The target was a head-tail connector protein from an uncultured Alistipes species: MMETPTPAFVTLTQLKRQCNVDYDDDDETLLAMGAAAEDTVIRMTNRPVAELVEAGDGRLPASLAQAVLILAGGFYAKREPDATLADVEWLIRPWQAI

The starting binder was an antibody Fv: VH: QVQLVQSGAEVKKPGSSVKVSCKASGGVSDDEGPSWVRQAPGQGLEWMGGIIPINGVLNYAQKFQGRVTITADESTSTAYMELSSLRSEDTAVYYCARELLGTRSFRFWGQGTLVTVSS VL: DIVMTQSPDSLAVSLGERATINCKSSQSLLDKKYQINRLAWYQQKPGQPPKLLIYWASIRKSGVPDRFSGSGSGTDFTLTISSLQAEDVAVYYCQQTYSTPRTFGQGTKVEIK

Computed backbone of the complex, before any changes:
């Protein structure tokens, strides 16, 4: 790990918009929380990420991308790593493998 | 549905500069931050640099150090690439291209801008 | 920088026959976090910009015909056109997307024999 963790499928601009941030001081924090949210959402699907991206035609499917942003927003609002998974489960569930 | 429309062809003298524009239209894209790729006549593709979509950070290929400046104007959805100290070997078609987020692969390409450098 | 080398430089194939293009990188393109290979394939016809065919080495972009497939892992990759059509005459490029600077292979010209 050479750099601040960054997400692969959501952008700093999207994270700032989600969190209603219009300044740069929290850029690294937002990226790190976005990366943590993304890892959590992808892991909850229990599917290889390649399958998710193929289904989204090169993007993370829209409900999963929204789940990442919502979860990251919760992390940012409370600055708690374990915040609010229940808030996004309904977005992830259609993509979960049993 | 995203379209990238570039400025028109240019003829430049050695030592001068060129600024190529790339306007995004046709929808809202999560895949921000165009890259710039050039292609000399009869040659392959060469990445020059770009705005990394994830964090907005500019990155330049070392070959173009100090000669290329990439900027963007959010209000007009237009990105710019300026190449200075032009040489005859800079004659090429210059493309802007946008990544499909997550793949780092260029899904959307401008039509290309021919820049000819001759005395 | 990661050097991308394609072979052959040009290829002539009869209509309906298989075309195979190889691409080799100077280092592994395997992204271990996602267990995917960060390699793309593009098609470019004269006077046109490149068109994305395949990303992550093997995933076909929507709208790309099934006859195009990508395979390989690590440093060795292949683009296969299973039944060449007239509209497939183009130059094909591989590109590594593992790191910056993004780098392309030199291109492979495919023609009808």
């Amino acid at each position: 790990m050479m750099e601040t963790p960054t997400p692969a499928f959501v952008t700093l601009t999207q994270l700032k918009r989600q969190c209603n941030v219009d300044y740069d001081d929290d850029d690294e924090t937002l990226l790190a929380m976005g990366a943590a949210a993304e890892d959590t959402v992808i892991r909850m699907t229990n599917r290889p990420v390649a399958e998710l991206v193929e289904a989204g035609d090169g993007r993370l499917p829209a409900s999963l991308a929204q789940a990442v942003l919502i979860l990251a927003g919760g992390f940012y609002a409370k600055r708690e790593p374990d915040a609010t998974l229940a808030d996004v489960e309904w977005l992830i569930r259609p993509w979960q493998a049993i | 549905q995203v379209q990238l429309v570039q400025s028109g062809a240019e003829v430049k003298k050695p030592g001068s500069s060129v600024k190529v524009s790339c306007k995004a239209s046709g929808g809202v894209s999560d895949d921000e931050g165009p890259s710039w790729v050039r292609q000399a006549p009869g040659q392959g593709l060469e990445w020059m640099g770009g705005i990394i979509p994830i964090n907005g950070v500019l990155n330049y290929a070392q070959k173009f150090q100090g000669r290329v400046t990439i900027t963007a104007d959010e209000s007009t959805s237009t990105a710019y690439m300026e190449l200075s100290s032009l040489r005859s070997e800079d004659t090429a078609v210059y493309y802007c291209a946008r990544e499909l987020l997550g793949t780092r692969s260029f899904r959307f390409w401008g039509q290309g801008t021919l820049v000819t450098v001759s005395s | 920088d990661i050097v991308m080398t394609q072979s052959p430089d040009s290829l002539a194939v009869s209509l309906g026959e298989r075309a195979t293009i190889n691409c080799k990188s100077s280092q592994s393109l395997l992204d271990k976090k996602y267990q995917i290979n960060r390699l793309a394939w593009y098609q470019q016809k004269p006077g046109q910009p490149p068109k994305l065919l395949i990303y992550w080495a093997s995933i076909r972009k929507s709208g790309v015909p099934d006859r195009f497939s990508g395979s390989g892992s690590g440093t060795d990759f292949t683009l296969t056109i299973s039944s060449l059509q007239a509209e497939d005459v183009a130059v094909y490029y591989c590109q590594q997307t593992y790191s910056t600077p993004r780098t392309f292979g030199q291109g492979t010209k495919v023609e009808i024999k």

The site comprised the target's Thr6 to Thr11 and Asp57 to Arg59 loops and neighbouring helical residues, including Gln14, Arg17, Val49 and Val53. Each chain is numbered sequentially, and binder residues are labelled VH or VL. All structures and outcomes were computed, not measured, and real binding may differ. Each design was built on and compared with the reference, the best design up to that point.

The first design changed VH isoleucine 54 to threonine in CDR-H2. The isoleucine lay against target Pro7 and Ala8, with a main-chain hydrogen bond to target Leu12. The substitution was predicted to be neutral and was not retained. Threonine lost that bond but kept the packing, probably helped by its similar branched shape.

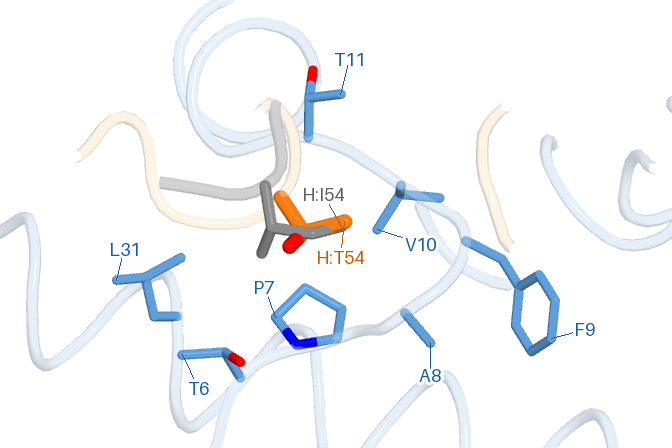
VH isoleucine 54 to threonine near target Pro7 and Ala8, with the old side chain gray, the new one orange and target residues blue. In every panel, a dashed line is a polar contact in that particular model; the text follows the consensus of the predictions, so the two can differ.

Design 2 combined VL tyrosine 34 to alanine with VL serine 62 to lysine. The tyrosine, in CDR-L1, covered target Ala8, Phe9 and Val49 and hydrogen-bonded to target Glu38; the CDR-L2 serine bonded to target Asp57. The modelled interface deteriorated sharply, and both substitutions were dropped. No reliable binding arrangement emerged. Losing either the ring's hydrophobic cover or the serine's close polar fit could have been responsible.

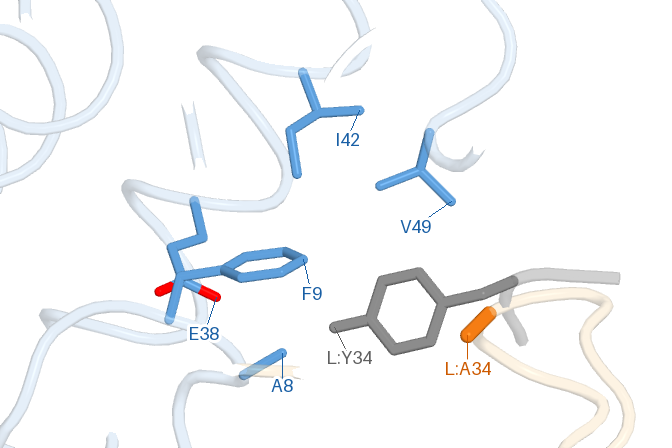
VL tyrosine 34 to alanine near target Ala8, Phe9, Glu38 and Val49.

Design 3 changed VH isoleucine 54, beside target Pro7 and Ala8, to valine, and VH valine 57, which had no consistent target contact, to alanine. It was predicted to bind more tightly and became the reference. VH Val54 kept the contact with target Ala8 and the bond to target Leu12, while VH Ala57 stayed clear. The contacts did not explain the gain.

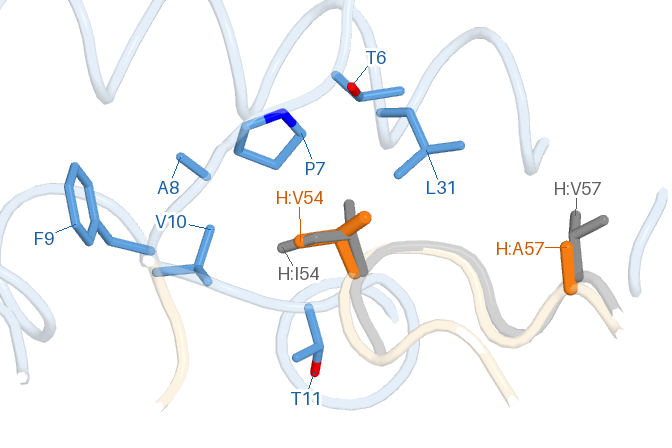
VH isoleucine 54 to valine and valine 57 to alanine, with target Thr6 to Thr11 and Leu31.

In design 4, VH arginine 104, a CDR-H3 residue that did not engage the target, became alanine. The modelled interface was about as good, and the reference stood. Alanine made no contact either, and although VL Tyr34 slipped off target Ala8, the arginine appeared dispensable.

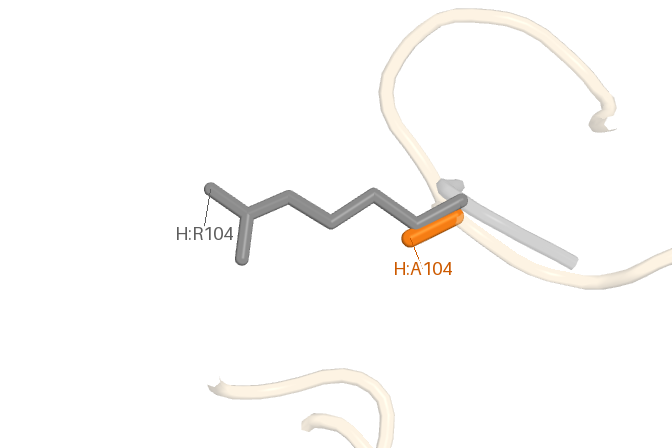
VH arginine 104 to alanine, with no target residue near enough to draw.

Design 5 paired VH threonine 103 to glutamine with VL tyrosine 55 to threonine. Both original residues rested on target Gly58; the framework tyrosine also bonded to its backbone and touched target Val53. Predicted binding was weaker, and the pair was discarded. VH Gln103 still met target Gly58, but VL Thr55 scarcely reached it, and VH Val54 lost its backbone bond. Threonine was probably too short to replace the tyrosine, although the glutamine may have contributed.

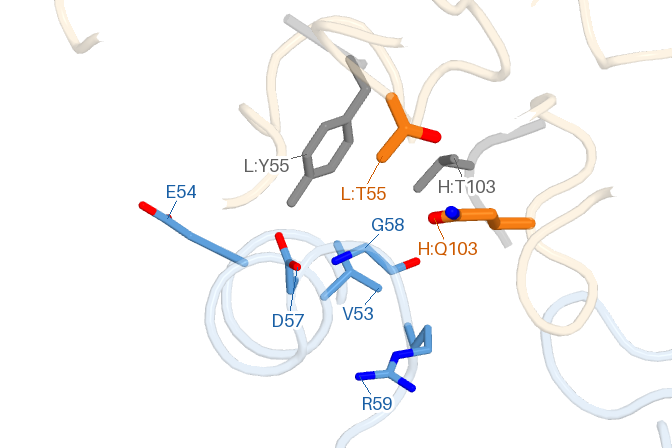
VL tyrosine 55 to threonine and VH threonine 103 to glutamine near target Val53, Asp57 and Gly58.

Design 6 changed VH threonine 103, on target Gly58, to isoleucine, and VH phenylalanine 108, which grazed target Arg59, to glutamine. The pair was predicted to be neutral and was not kept. VH Ile103 preserved the packing and VH Gln108 made no stable contact, suggesting that neither the hydroxyl nor the ring was essential.

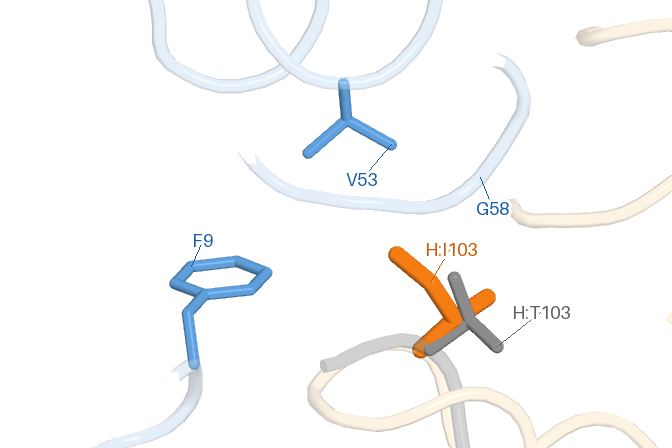
VH threonine 103 to isoleucine near target Phe9, Val53 and Gly58.

In design 7, VH asparagine 55, which touched target Leu31 from CDR-H2, became leucine. The substitution was predicted to be deleterious and was rejected. The leucine met target Thr6 instead, and VH Leu101 left target Val10. The Leu31 contact had also vanished harmlessly in design 6, so a poorer fit of leucine in the loop seemed a likelier cause.

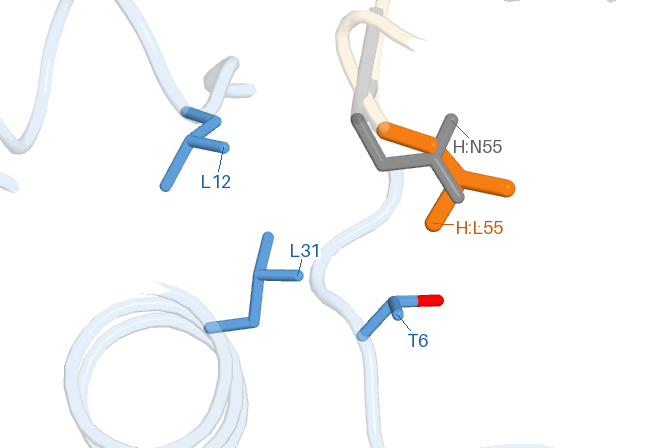
VH asparagine 55 to leucine near target Thr6, Leu12 and Leu31.

Design 8 changed VH serine 105, a CDR-H3 residue without regular target contact, to glutamate. The modelled interface improved, making this the reference. Glutamate did not engage the target either, but VH Arg107 gained a hydrogen bond to the target Asp57 backbone and VH Leu101 reached target Ala8. Some packing on target Phe9, Leu31 and Val53 was lost. The benefit was probably indirect, through the positioning of CDR-H3.

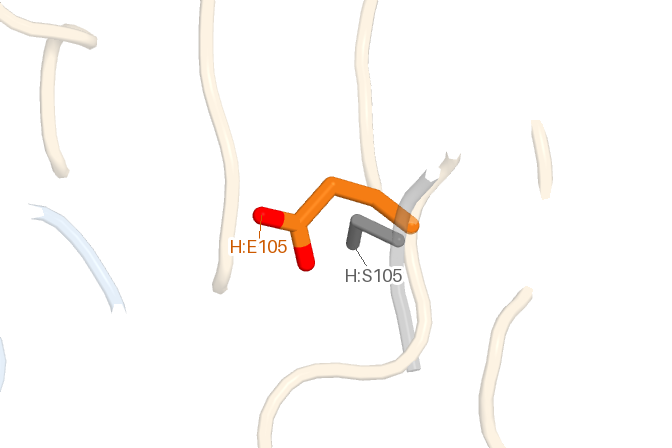
VH serine 105 to glutamate, with no target residue within drawing range.

Design 9 combined VH leucine 101 to valine with VL threonine 100 to leucine. The CDR-H3 leucine lay along target Ala8 to Thr11, whereas the CDR-L3 threonine had no lasting contact. Binding was predicted to be tighter, and both substitutions entered the reference. VH Val101 touched only target Phe9 and Thr11, and VL Leu100 remained off the target. However, VH Asp30 gained a backbone bond to target Thr11, and VL Tyr34 returned to target Phe9. Either substitution may have let the loops settle closer.

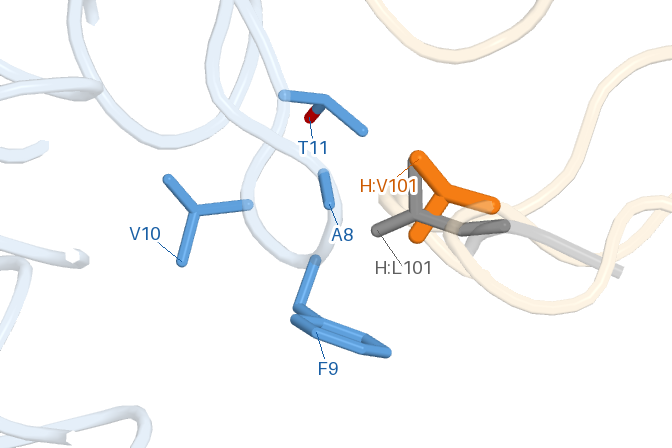
VH leucine 101 to valine beside target Ala8 to Thr11.

Design 10 changed VH aspartate 30 to threonine in CDR-H1. Besides its backbone bond, the aspartate touched target Thr13 and Gln14 and formed a salt bridge with target Arg17. The prediction was essentially unchanged, as was the reference. Threonine kept the backbone bond and packing, and a hydrogen bond to target Gln14 perhaps offset the missing salt bridge.

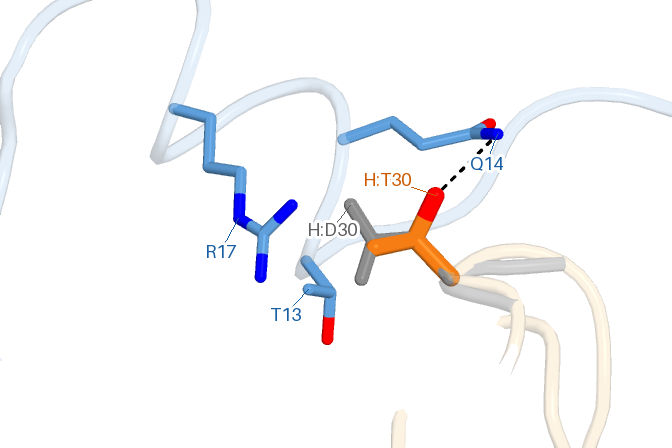
VH aspartate 30 to threonine near target Thr13, Gln14 and Arg17.

In design 11, VH valine 54, now against target Pro7, reverted to isoleucine, and VL tyrosine 98, which had no persistent contact, became phenylalanine. The predicted effect was neutral, and neither was adopted. VH Ile54 added contact with target Ala8, while VL Phe98 made none. Valine thus showed no clear advantage at VH position 54.

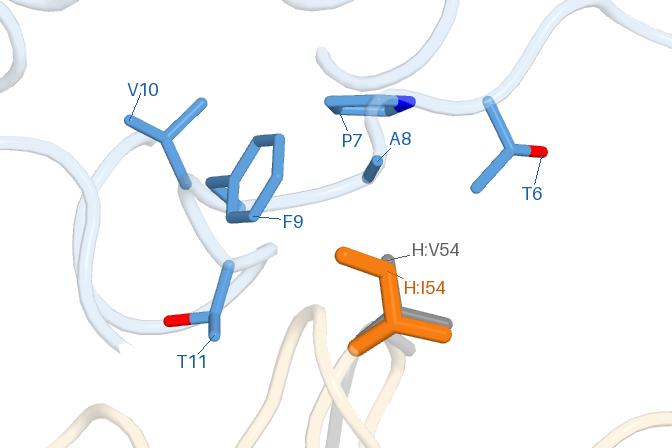
VH valine 54 to isoleucine beside target Thr6 to Thr11.

Design 12 changed VH leucine 100, which lay on target Gly58 and Arg59, to lysine, and VL tyrosine 34, on target Ala8, Phe9 and Val49, to arginine. It was predicted to bind more weakly and was set aside. VH Lys100 bonded to the target Gly58 backbone but brought positive charge next to target Arg59, which lost its salt bridge with VH Glu32. VL Arg34 retained only target Val49. Repulsion and reduced hydrophobic packing were both plausible causes.

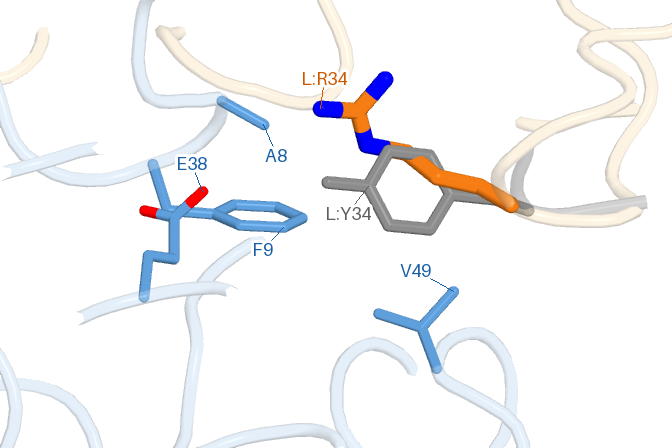
VL tyrosine 34 to arginine near target Ala8, Phe9, Glu38 and Val49.

Design 13 paired VH proline 53 to leucine with VH arginine 107 to histidine. The proline brushed target Thr11; the arginine held target Asp57 through a salt bridge and a bond to its backbone. The pair was predicted to be strongly deleterious and was dropped. Both new residues made only marginal contact, and VH Asp30 and VL Tyr55 lost their bonds to target Thr11 and Asp57, respectively. The shorter, largely uncharged histidine probably could not replace arginine, but removing proline may also have reshaped CDR-H2.

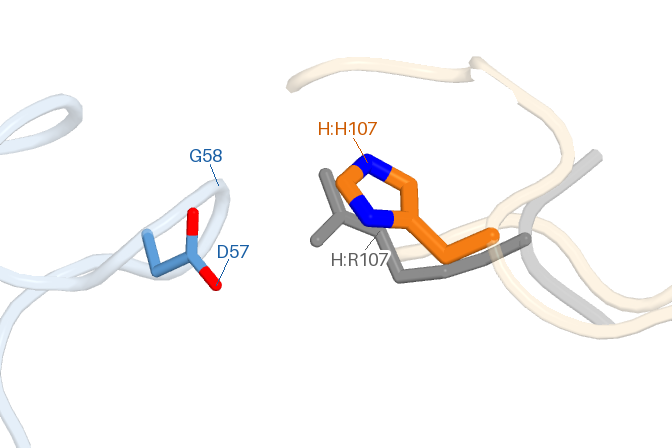
VH arginine 107 to histidine near target Asp57 and Gly58.

Design 14 changed VH glycine 102, whose main chain hydrogen-bonded to that of target Ala8, to lysine. The modelled interface deteriorated greatly, so glycine stayed. Lysine lost the bond and pressed against target Ala8 and Phe9, while VL Tyr34 and VL Trp56 both left that phenylalanine. This close approach apparently had no room for a long side chain.

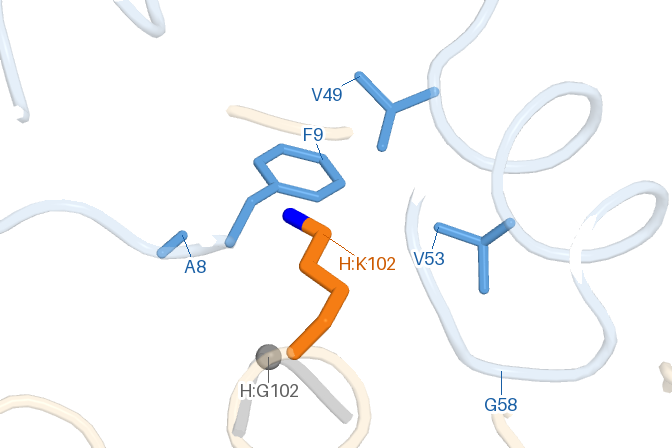
VH glycine 102 to lysine among target Ala8, Phe9, Val49, Val53 and Gly58.

Design 15 changed VH aspartate 30 to glutamine and VH aspartate 31 to asparagine. The original residues formed salt bridges with target Arg17 and Arg59, respectively. Predicted binding was similar, and the reference was kept. Both bridges disappeared, but VH Glu32 moved from target Arg59 to target Thr11 and Thr13, which may have compensated.

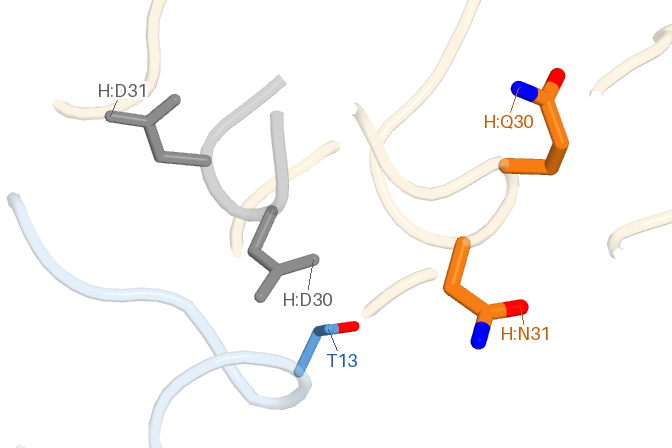
VH aspartate 30 to glutamine and aspartate 31 to asparagine near target Thr13, with the old binder overlaid on the new pose.

Design 16 combined VH aspartate 30 to threonine with VL lysine 61 to histidine. The aspartate paired with target Arg17, and the lysine only skimmed target Asp57. The combination was predicted to be neutral and was not retained. VH Thr30 again bonded to target Gln14 and VL His61 bonded to target Asp57, but VH Arg107 neared the like-charged target Arg59, so gains and losses may have cancelled.

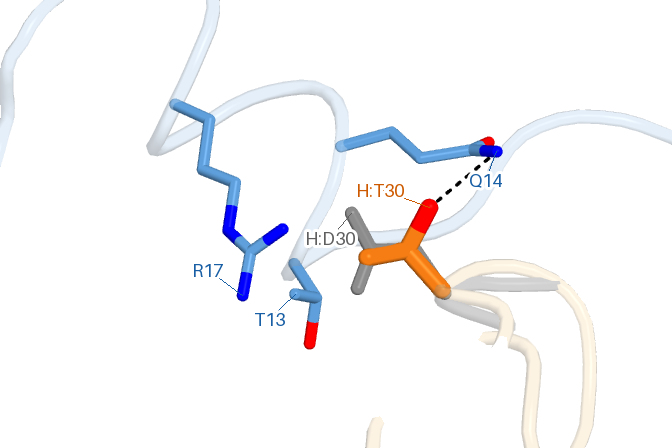
VH aspartate 30 to threonine beside target Thr13, Gln14 and Arg17.

The best overall was design 9, carrying VH Val54, Ala57, Val101 and Glu105 and VL Leu100. Its interface was modelled with confidence, and it was predicted to bind much more tightly than the starting Fv.

Its sequence was: VH: QVQLVQSGAEVKKPGSSVKVSCKASGGVSDDEGPSWVRQAPGQGLEWMGGIIPVNGALNYAQKFQGRVTITADESTSTAYMELSSLRSEDTAVYYCARELVGTREFRFWGQGTLVTVSS VL: DIVMTQSPDSLAVSLGERATINCKSSQSLLDKKYQINRLAWYQQKPGQPPKLLIYWASIRKSGVPDRFSGSGSGTDFTLTISSLQAEDVAVYYCQQTYSLPRTFGQGTKVEIK

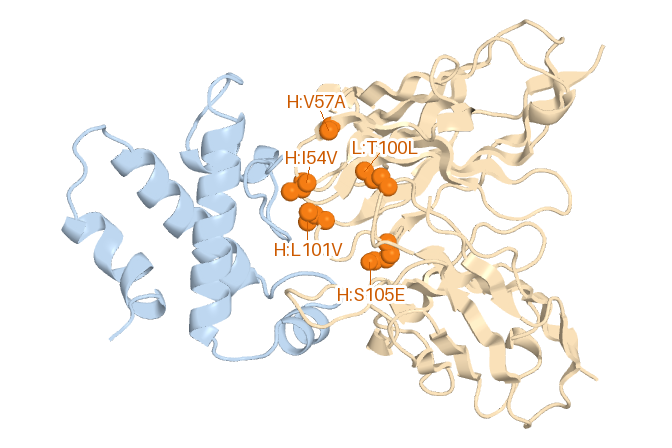
The whole complex, with the target pale blue, the binder pale orange and side chains that differ from the start as orange spheres.

The predictions favored aromatic cover of target Phe9 and Val49 by VL Tyr34 and VL Trp56, with glycine at VH 102 allowing a backbone bond to target Ala8. Compact branched residues suited VH 54 and 101. Around target Asp57 to Arg59, they favored VH Arg107, uncharged VH Leu100, and hydrogen bonding from VL Tyr55 and VL Ser62, although these were tested only in paired substitutions. Glutamate at VH 105 helped without direct contact, while VH 30 and 31 tolerated neutral polar residues. The predictions argued against lysine at VH 102 and leucine at VH 55 and, less directly, against replacing the contacting tyrosines with small or charged residues or adding positive charge at VH 100 beside target Arg59.